A binder for this site on the DprA winged helix domain-containing protein of Neorhizobium sp. S3-V5DH faced a mixed chemical problem. The helices displayed nonpolar side chains, which are best shielded from water, while nearby charges and loop backbone groups would need new partners wherever water was displaced.

The target sequence, possibly one domain of the protein, was: MVWTMDRHEDTMTALVNLLRELGTETIDMFDIGVPLVDRGFTQNEIVDAIMMLEHRRFVELIPGNRLRVLKLL

The starting binder, a nanobody, was: QVQLQESGGGLVQAGGSLRLSCTASGRTSSIYLVGWFRQAPGKEREFVATVRWISGSTDYADSVKGRFTISRDNAKNTVYLQMNSLKPEDTAVYYCAAERVNLGNPSSYWDYWGQGTQVTVSS

A model of the two together, with the target as the first chain:
């Protein structure tokens, strides 16, 4: 098994690239979850990355299991 | 699974204040939004206030702006609703509700609810 200290960075990079690709201001978190789980990221890894983006004010989590992109990534 | 428990309701005179608490337990790690709703007899449940769990950003219904303040204490898994300048029309059962990040299902609203706490404002 390869050492995975950068796992959080890999998840964040994948998330940011996906948000850029989707390109909409408001995104359903299901549309984020399915492609990233398909790439082998765990649900906890993806949630942690989403929460980090909100903490840093790059996104805003809004009612209805959705997020709004606040800043260009 | 998340459990929500409200407390702090009661009877208060118009112009008075109350502070409601909502404590979350269970699988709380992905909660991102906590809110207060209320339902008066014979009326539909209505939105009161929300707070974002991580950022602390808030939103309020117009009818309570300037009078109610929502806040959170993440170390205690607790959200507060400070209600000032209470009016008889604020009389209702107040419910705490929460949303968790859900990567497995399309859009949903407010997955978890408390059982409610009664607030009665006498004229």
């Amino acid at each position: 098994m390869v050492w995975t200290m950068d796992r959080h960075e890999d998840t964040m990079t994948a998330l940011v690239n996906l948000l850029r690709e989707l390109g909409t201001e408001t995104i359903d978190m299901f549309d984020i979850g399915v492609p990233l789980v398909d790439r082998g990221f765990t649900q906890n890894e993806i949630v942690d990355a989403i929460m980090m983006l909100e903490h840093r004010r790059f996104v805003e989590l809004i009612p209805g299991n959705r997020l709004r992109v606040l800043k260009l990534l | 699974q998340v459990q929500l428990q409200e407390s702090g309701g009661g009877l208060v005179q118009a112009g008075g204040s109350l502070r409601l608490s909502c404590t979350a337990s269970g699988r709380t790690s992905s909660i991102y939004l906590v809110g207060w709703f209320r339902q008066a007899p014979g009326k539909e449940r209505e939105f009161v206030a929300t707070v974002r769990w991580i950022s602390g950003s808030t939103d309020y219904a117009d009818s309570v702006k300037g009078r109610f303040t929502i806040s959170r204490d993440n170390a205690k898994n607790t959200v507060y609703l400070q209600m000032n300048s209470l009016k008889p029309e604020d009389t209702a059962v107040y419910y705490c509700a929460a949303e968790r990040v859900n990567l497995g299902n399309p859009s949903s609203y407010w997955d978890y609810w408390g059982q409610g706490t009664q607030v009665t404002v006498s004229s």

All structures and binding outcomes here are computed predictions, with no experimental measurements behind them. Numbering runs sequentially along each chain, without an antibody scheme. In each round, a script made substitutions in the binding loops (CDRs) of the baseline, the best design so far.

## Round 1: All three loops

Our calculations indicated that serine in place of Tyr32, leucine in place of Ile54 and tryptophan in place of Tyr109 disfavored complex formation. Tyr32 had rested against target Met29, Met51 and Leu61 and hydrogen-bonded to the backbone of Ile62 and Asn65. The small serine kept only Leu61. Leu54 added target Met51, while Trp109 lost target Pro63. Removing Tyr32 plausibly outweighed any gains, though it was not tested alone here.

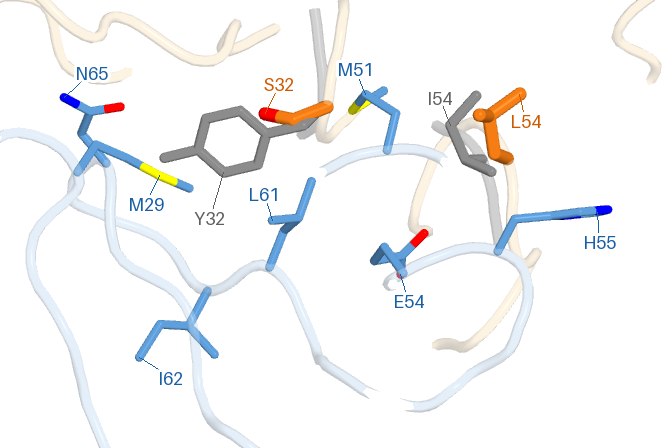
Serine in place of Tyr32 and leucine in place of Ile54, old side chains gray and new orange, with target residues including Met29, His55 and Leu61 in blue. In every panel, a dashed line is a polar contact in that particular model; only those that persist from model to model count as bonds in the text.

## Round 2: CDR1 and CDR2

Binding-wise, the variant with glycine in place of Ile31 and tyrosine in place of Arg52 was predicted to be severely impaired. Ile31 had only grazed the target, but Arg52 had formed a salt bridge with target Glu60 and a hydrogen bond to the Leu61 backbone. The variant could not be placed reliably, so blaming the lost positive charge remained an inference.

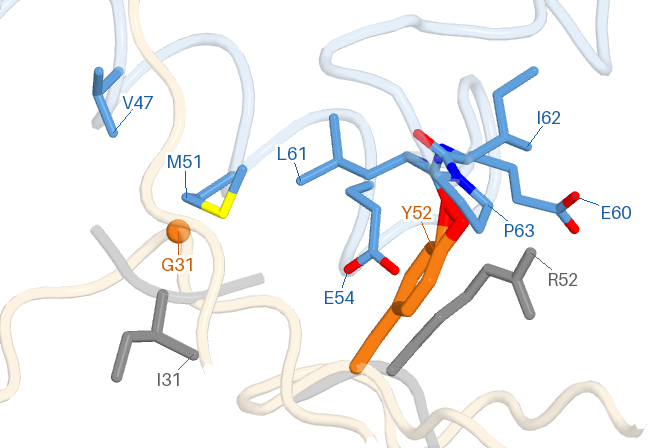
Tyrosine in place of Arg52 and glycine in place of Ile31, with target Met51, Glu60 and Leu61.

## Round 3: CDR3

Introducing glutamine in place of Asn102 and aspartate in place of both Ser107 and Ser108 was expected to lower binding sharply. No dependable complex emerged. The backbone of Asn102 had bonded to target Asn65, and Ser107 had hydrogen-bonded to target Asp28, while Ser108 was peripheral. Two new carboxylates near that acidic target residue may have been repelled.

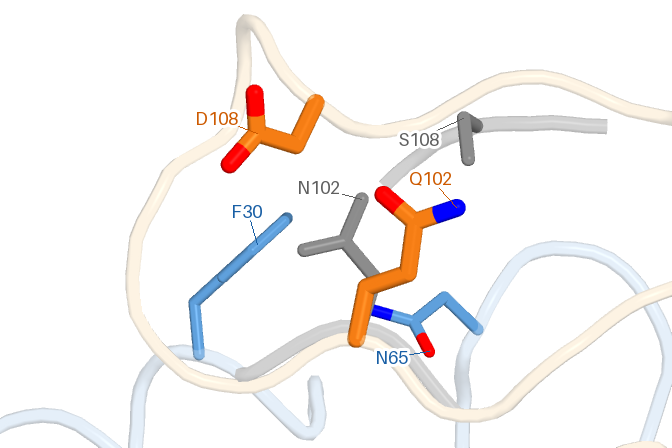
Glutamine in place of Asn102 and aspartate in place of Ser108, with target Phe30 and Asn65.

## Round 4: CDR1 and CDR3

Our calculations indicated that phenylalanine in place of both Tyr32 and Val101 strongly disfavored complex formation, leaving the binder's placement uncertain. Phe32 lacked the hydroxyl for bonding to the target backbone, and a ring may have been too bulky where Val101 had met target Met29 and Val47. Either could have been responsible.

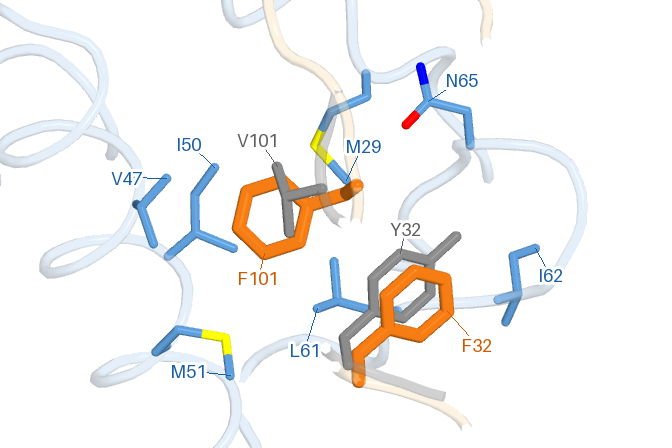
Phenylalanine in place of Tyr32 and Val101, with target Met29, Val47, Ile62 and Asn65.

## Round 5: CDR1 and CDR3

With leucine in place of Tyr32, histidine in place of Arg100 and phenylalanine in place of Leu103, predicted binding was badly impaired. Arg100 had hardly engaged the target, whereas Leu103 had nestled among target Met29, Gly33, Gln43, Ile46 and Val47. Crowding there and the loss of Tyr32's hydrogen bonds were both plausible, but no trustworthy structure distinguished them.

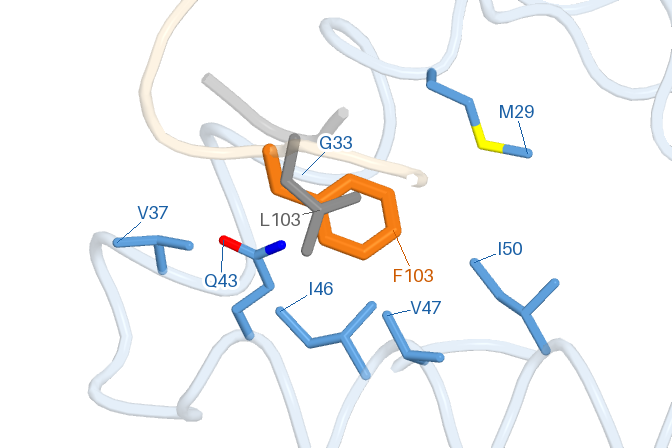
Phenylalanine in place of Leu103, with target Gly33, Gln43, Ile46 and Val47.

## Round 6: Position 102

Introducing histidine in place of Asn102, in CDR3, was predicted to lower binding greatly. The modelled complex became unreliable. Asn102 had bonded to target Asn65 through its backbone, which histidine also possesses, so the contacts did not explain the result. Perhaps asparagine supported the loop's shape.

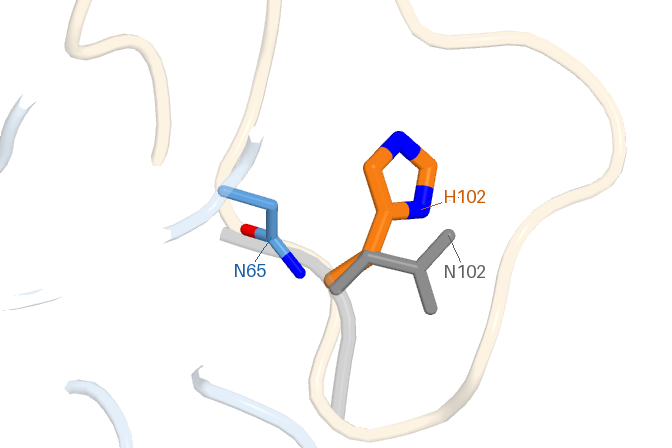
Histidine in place of Asn102, with target Asn65.

## Round 7: CDR2 and CDR3

By our calculations, tyrosine in place of Arg52, aspartate in place of Gly104 and asparagine in place of Ser107 strongly disfavored complex formation. The new contacts could not be assigned. As in round 2, tyrosine could not supply the salt bridge to target Glu60. Changing Gly104, near target Phe30, or Ser107, the partner of target Asp28, may have added to the cost.

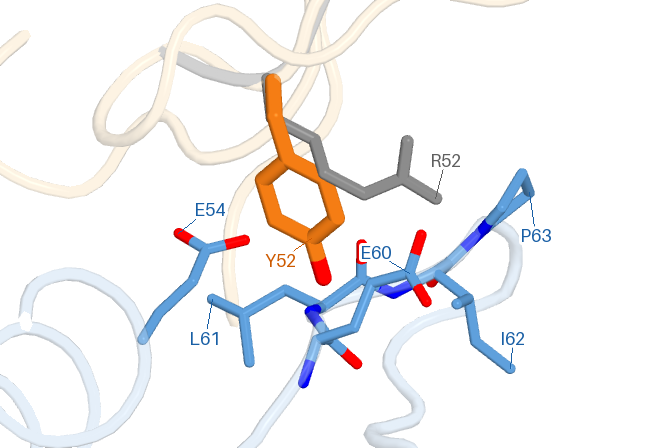
Tyrosine in place of Arg52, laid onto the baseline's pose, with target Glu54, Glu60 and Leu61.

## Round 8: All three loops

Modelled binding of the variant with glutamate in place of Ser29, tyrosine in place of Ser55 and threonine in place of Pro106 was impaired. Glu29 found no steady partner, and Tyr55 merely brushed target Glu54, against which serine had packed. Thr106 kept proline's contact with target Phe30 and added Asp28. Binder Tyr32, however, slipped from target Met29 and Met51, suggesting a wider disturbance.

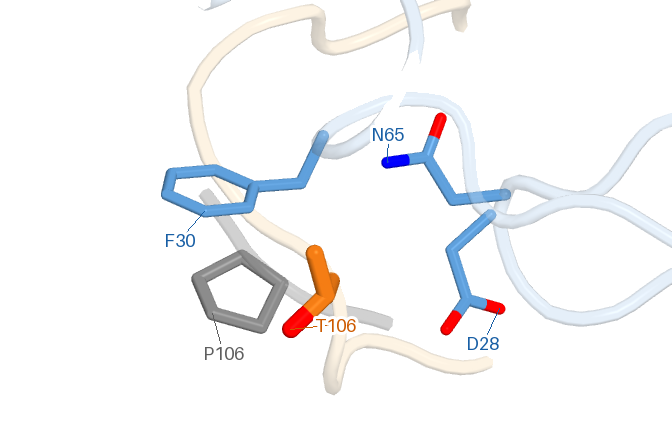
Threonine in place of Pro106, with target Asp28, Phe30 and Asn65.

## Round 9: CDR3

Introducing tryptophan in place of Val101 and tyrosine in place of Leu103 was expected to lower binding steeply. Both original side chains had lain against target Met29 and Val47. As in rounds 4 and 5, no convincing complex was found, suggesting that this helical surface accommodated branched aliphatic groups better than broad rings.

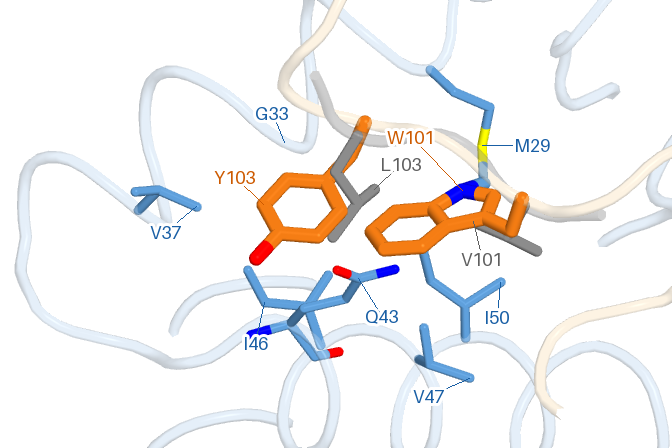
Tyrosine in place of Leu103 and tryptophan in place of Val101, with target Met29, Gln43 and Val47.

## Round 10: Position 106

Our calculations indicated that serine in place of Pro106, in CDR3, strongly disfavored complex formation. Proline had leaned on target Phe30, which serine scarcely reached, and binder Tyr32 exchanged packing against target Met29 for Ile62. Proline probably offered both a nonpolar face for the aromatic ring and a stiffer loop.

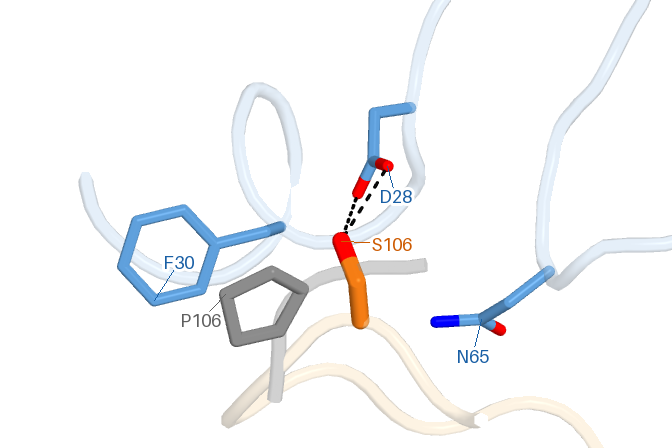
Serine in place of Pro106, with target Asp28, Phe30 and Asn65.

## Round 11: CDR3

Binding-wise, the variant with isoleucine in place of Val101 and glutamine in place of Asn105 was predicted to be improved. Both entered the baseline, until then still the starting design. With one extra carbon, Ile101 retained target Met29 and Val47 and reached Ile50, Met51 and Leu61, although binder Tyr32 gave up Met51. Position 105 stayed marginal, so fuller nonpolar packing was the likelier cause, though it was not isolated.

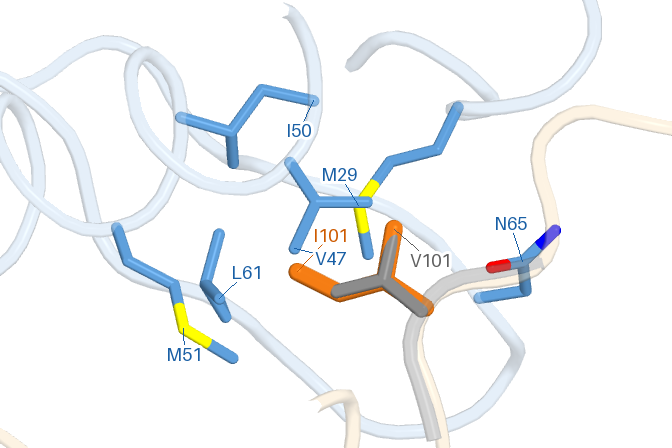
Isoleucine in place of Val101, with target Met29, Val47, Ile50, Met51 and Leu61.

## Round 12: Position 32

Introducing asparagine in place of Tyr32, in CDR1, was predicted to lower binding greatly. Asn32 still touched target Leu61 but lost Met29 and the hydrogen bonds to the Ile62 and Asn65 backbone. Binder Ile101 and Leu103 also lost packing, and gains elsewhere did not compensate. Polarity alone apparently could not replace tyrosine's reach and ring.

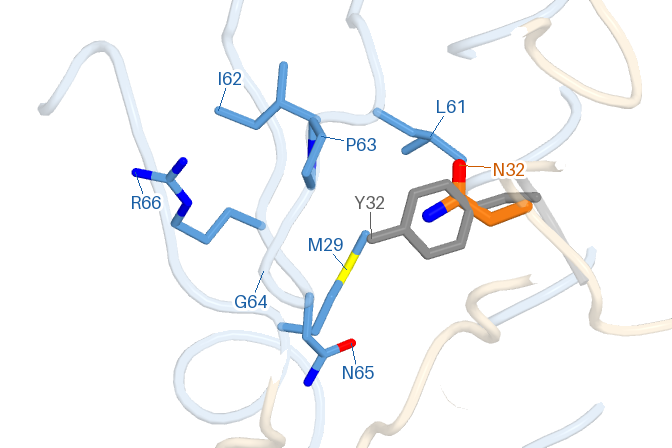
Asparagine in place of Tyr32, with target Met29, Leu61, Ile62 and Asn65.

## Round 13: CDR1 and CDR3

In our calculations, threonine in place of Ser29, asparagine in place of Tyr32 and arginine in place of Tyr109 strongly disfavored complex formation. Ser29 had skimmed target Met51 and Tyr109 had covered target Pro63 and Gly64, but the new arrangement was unresolved. Given round 12, Asn32 could have accounted for much of the loss.

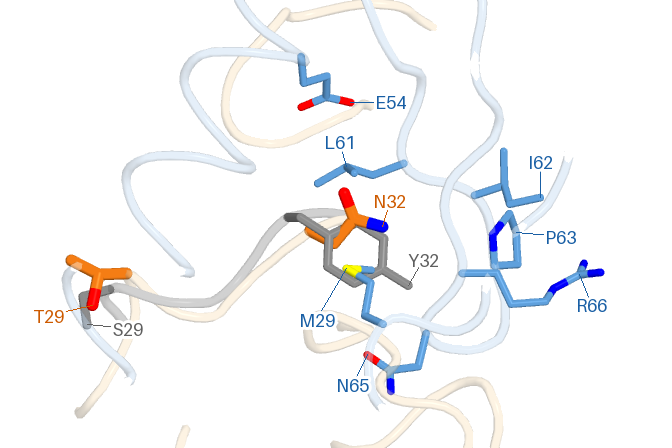
Asparagine in place of Tyr32 and threonine in place of Ser29, laid onto the baseline's pose, with target Met29, Leu61 and Asn65.

## Round 14: CDR2 and CDR3

With isoleucine in place of Arg52 and tyrosine in place of Gly104, computed binding was impaired. In this baseline, Arg52 had made salt bridges to target Glu54 and Glu60 and bonded to the Leu61 backbone. Isoleucine offered only packing against target Ile62 and Pro63. Tyr104 reached target Val37, but the lost polar interactions probably outweighed any benefit.

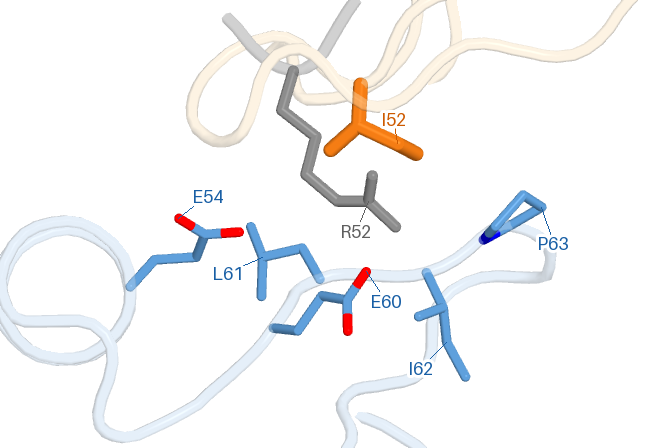
Isoleucine in place of Arg52, with target Glu54, Glu60, Ile62 and Pro63.

## Round 15: CDR3

Introducing valine in place of Ile101 and proline in place of Ser107 was expected to lower binding sharply. Valine relinquished target Ile50, Met51 and Leu61. Pro107, replacing a serine by then only loosely engaged, met target Asp28, but binder Pro106 left target Phe30, and binder Tyr32 and Leu103 left target Met29. Proline may have distorted the loop, compounding the thinner packing.

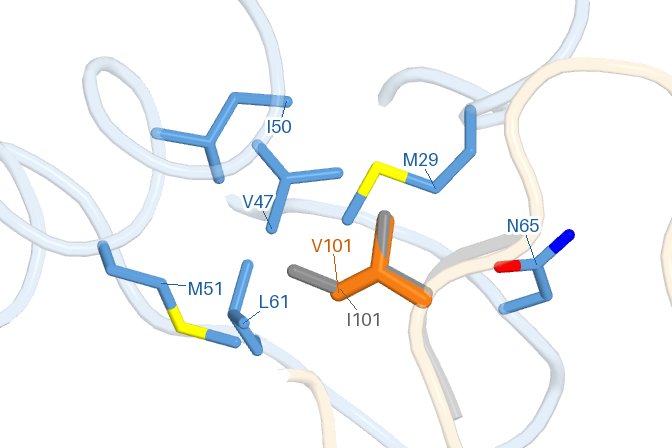
Valine in place of Ile101, with target Val47, Ile50, Met51 and Leu61.

## Round 16: CDR3

Our calculations indicated that serine in place of Asn102, leucine in place of Pro106 and methionine in place of Tyr109 strongly disfavored complex formation. Ser102 kept the backbone bond to target Asn65 and Leu106 still met target Phe30. Met109 drew back from target Pro63 and Gly64, and binder Ile101 and Leu103 lost some packing. These modest changes did not readily explain so large a drop.

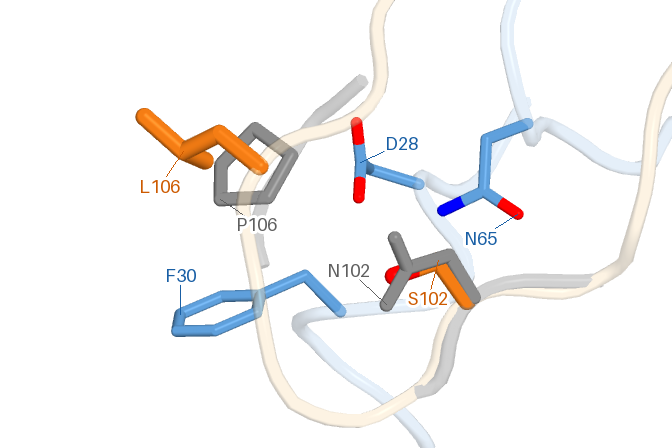
Serine in place of Asn102 and leucine in place of Pro106, with target Asp28, Phe30 and Asn65.

## Round 17: Position 104

Binding-wise, the variant with tryptophan in place of Gly104, in CDR3, was predicted to be improved, and it became the baseline. Glycine had only glanced off target Phe30. The indole spread across target Gly33, Val34, Val37 and Gln43 and hydrogen-bonded to Gln43, although binder Leu103 lost target Met29. A broad ring carrying a hydrogen-bond donor seemed well suited to this nonpolar patch with a polar edge.

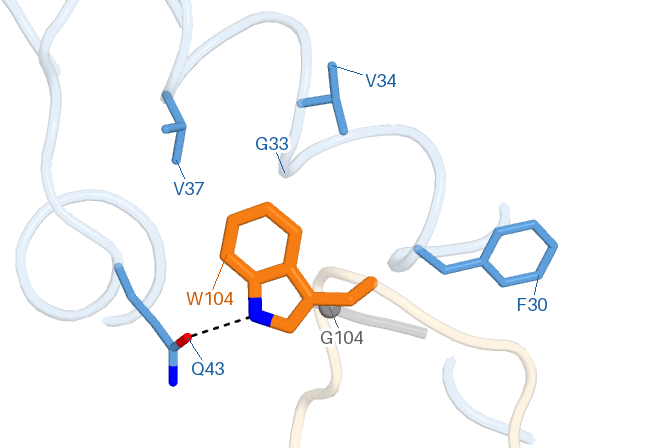
Tryptophan in place of Gly104, with target Gly33, Val34, Val37 and Gln43.

## Round 18: Position 30

Introducing aspartate in place of Ser30, in CDR1, was predicted to leave binding essentially intact, and the substitution was not kept. Both residues made only fleeting contact with target Val47 and Met51, so the new charge presumably stayed in water.

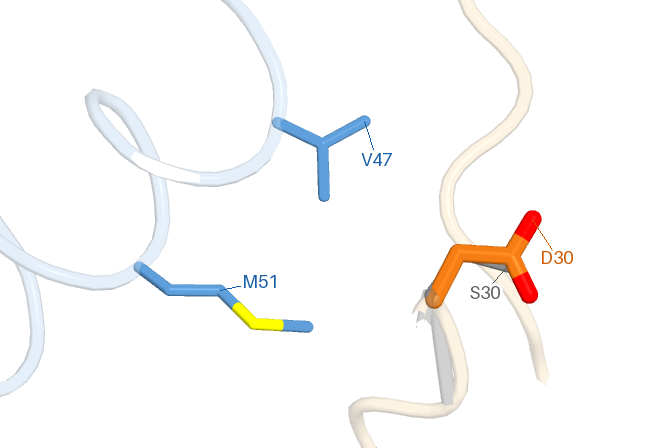
Aspartate in place of Ser30, with target Val47 and Met51.

## Round 19: CDR2 and CDR3

Our calculations indicated that threonine in place of Ser55, leucine in place of Gln105 and aspartate in place of Tyr109 favored complex formation, and all three were kept. Thr55, larger by a methyl group, retained target Glu54 and added Arg57. Leu105 remained peripheral, while Asp109 gave up target Pro63 and Gly64. Tyrosine's packing there thus appeared dispensable, but the contacts did not settle which substitution helped.

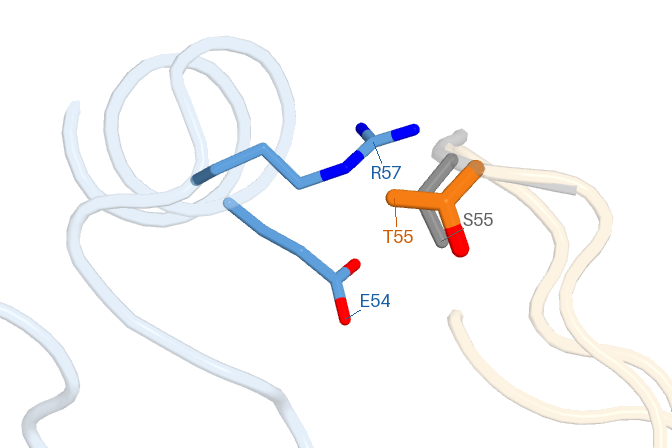
Threonine in place of Ser55, with target Glu54 and Arg57.

## What the predictions favored

The round 19 design was the best overall, with a confidently modelled interface and far better predicted binding than the start. It carried Thr55, Ile101, Trp104, Leu105 and Asp109.

Its sequence was: QVQLQESGGGLVQAGGSLRLSCTASGRTSSIYLVGWFRQAPGKEREFVATVRWITGSTDYADSVKGRFTISRDNAKNTVYLQMNSLKPEDTAVYYCAAERINLWLPSSDWDYWGQGTQVTVSS

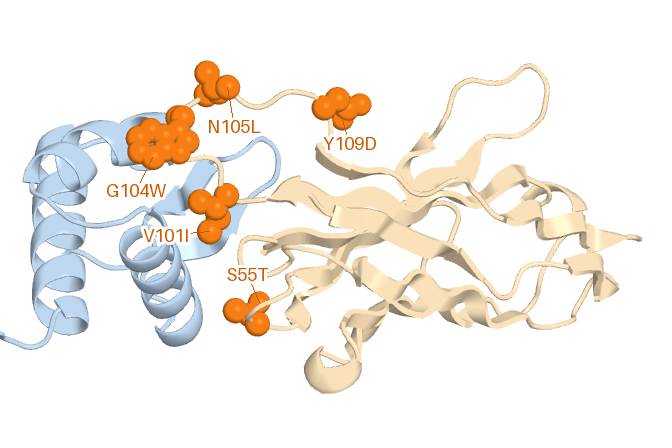
The whole final complex, target pale blue and binder pale orange, with side chains that differ from the start as orange spheres.

Against the target's helices, the predictions favored nonpolar side chains matched to the available space: isoleucine at binder position 101, leucine at 103, tryptophan at 104 and proline at 106. Along the target's strand and loop, they favored specific polar partners. Binder Tyr32 combined packing with hydrogen bonds to the target backbone, and Arg52 paired with target Glu60. Binder Glu99 also bonded to the target backbone but was never varied. Asn102 was best retained, and threonine suited position 55, while positions 30, 105 and 109 allowed some change.

The predictions argued against shortening Tyr32, removing Arg52's charge, replacing Pro106, or placing aromatic rings at 101 and 103 or acids at 107 and 108, although several of these warnings rested on combined substitutions. Added bulk was favored where it reached uncovered target surface and left the main polar anchors in place.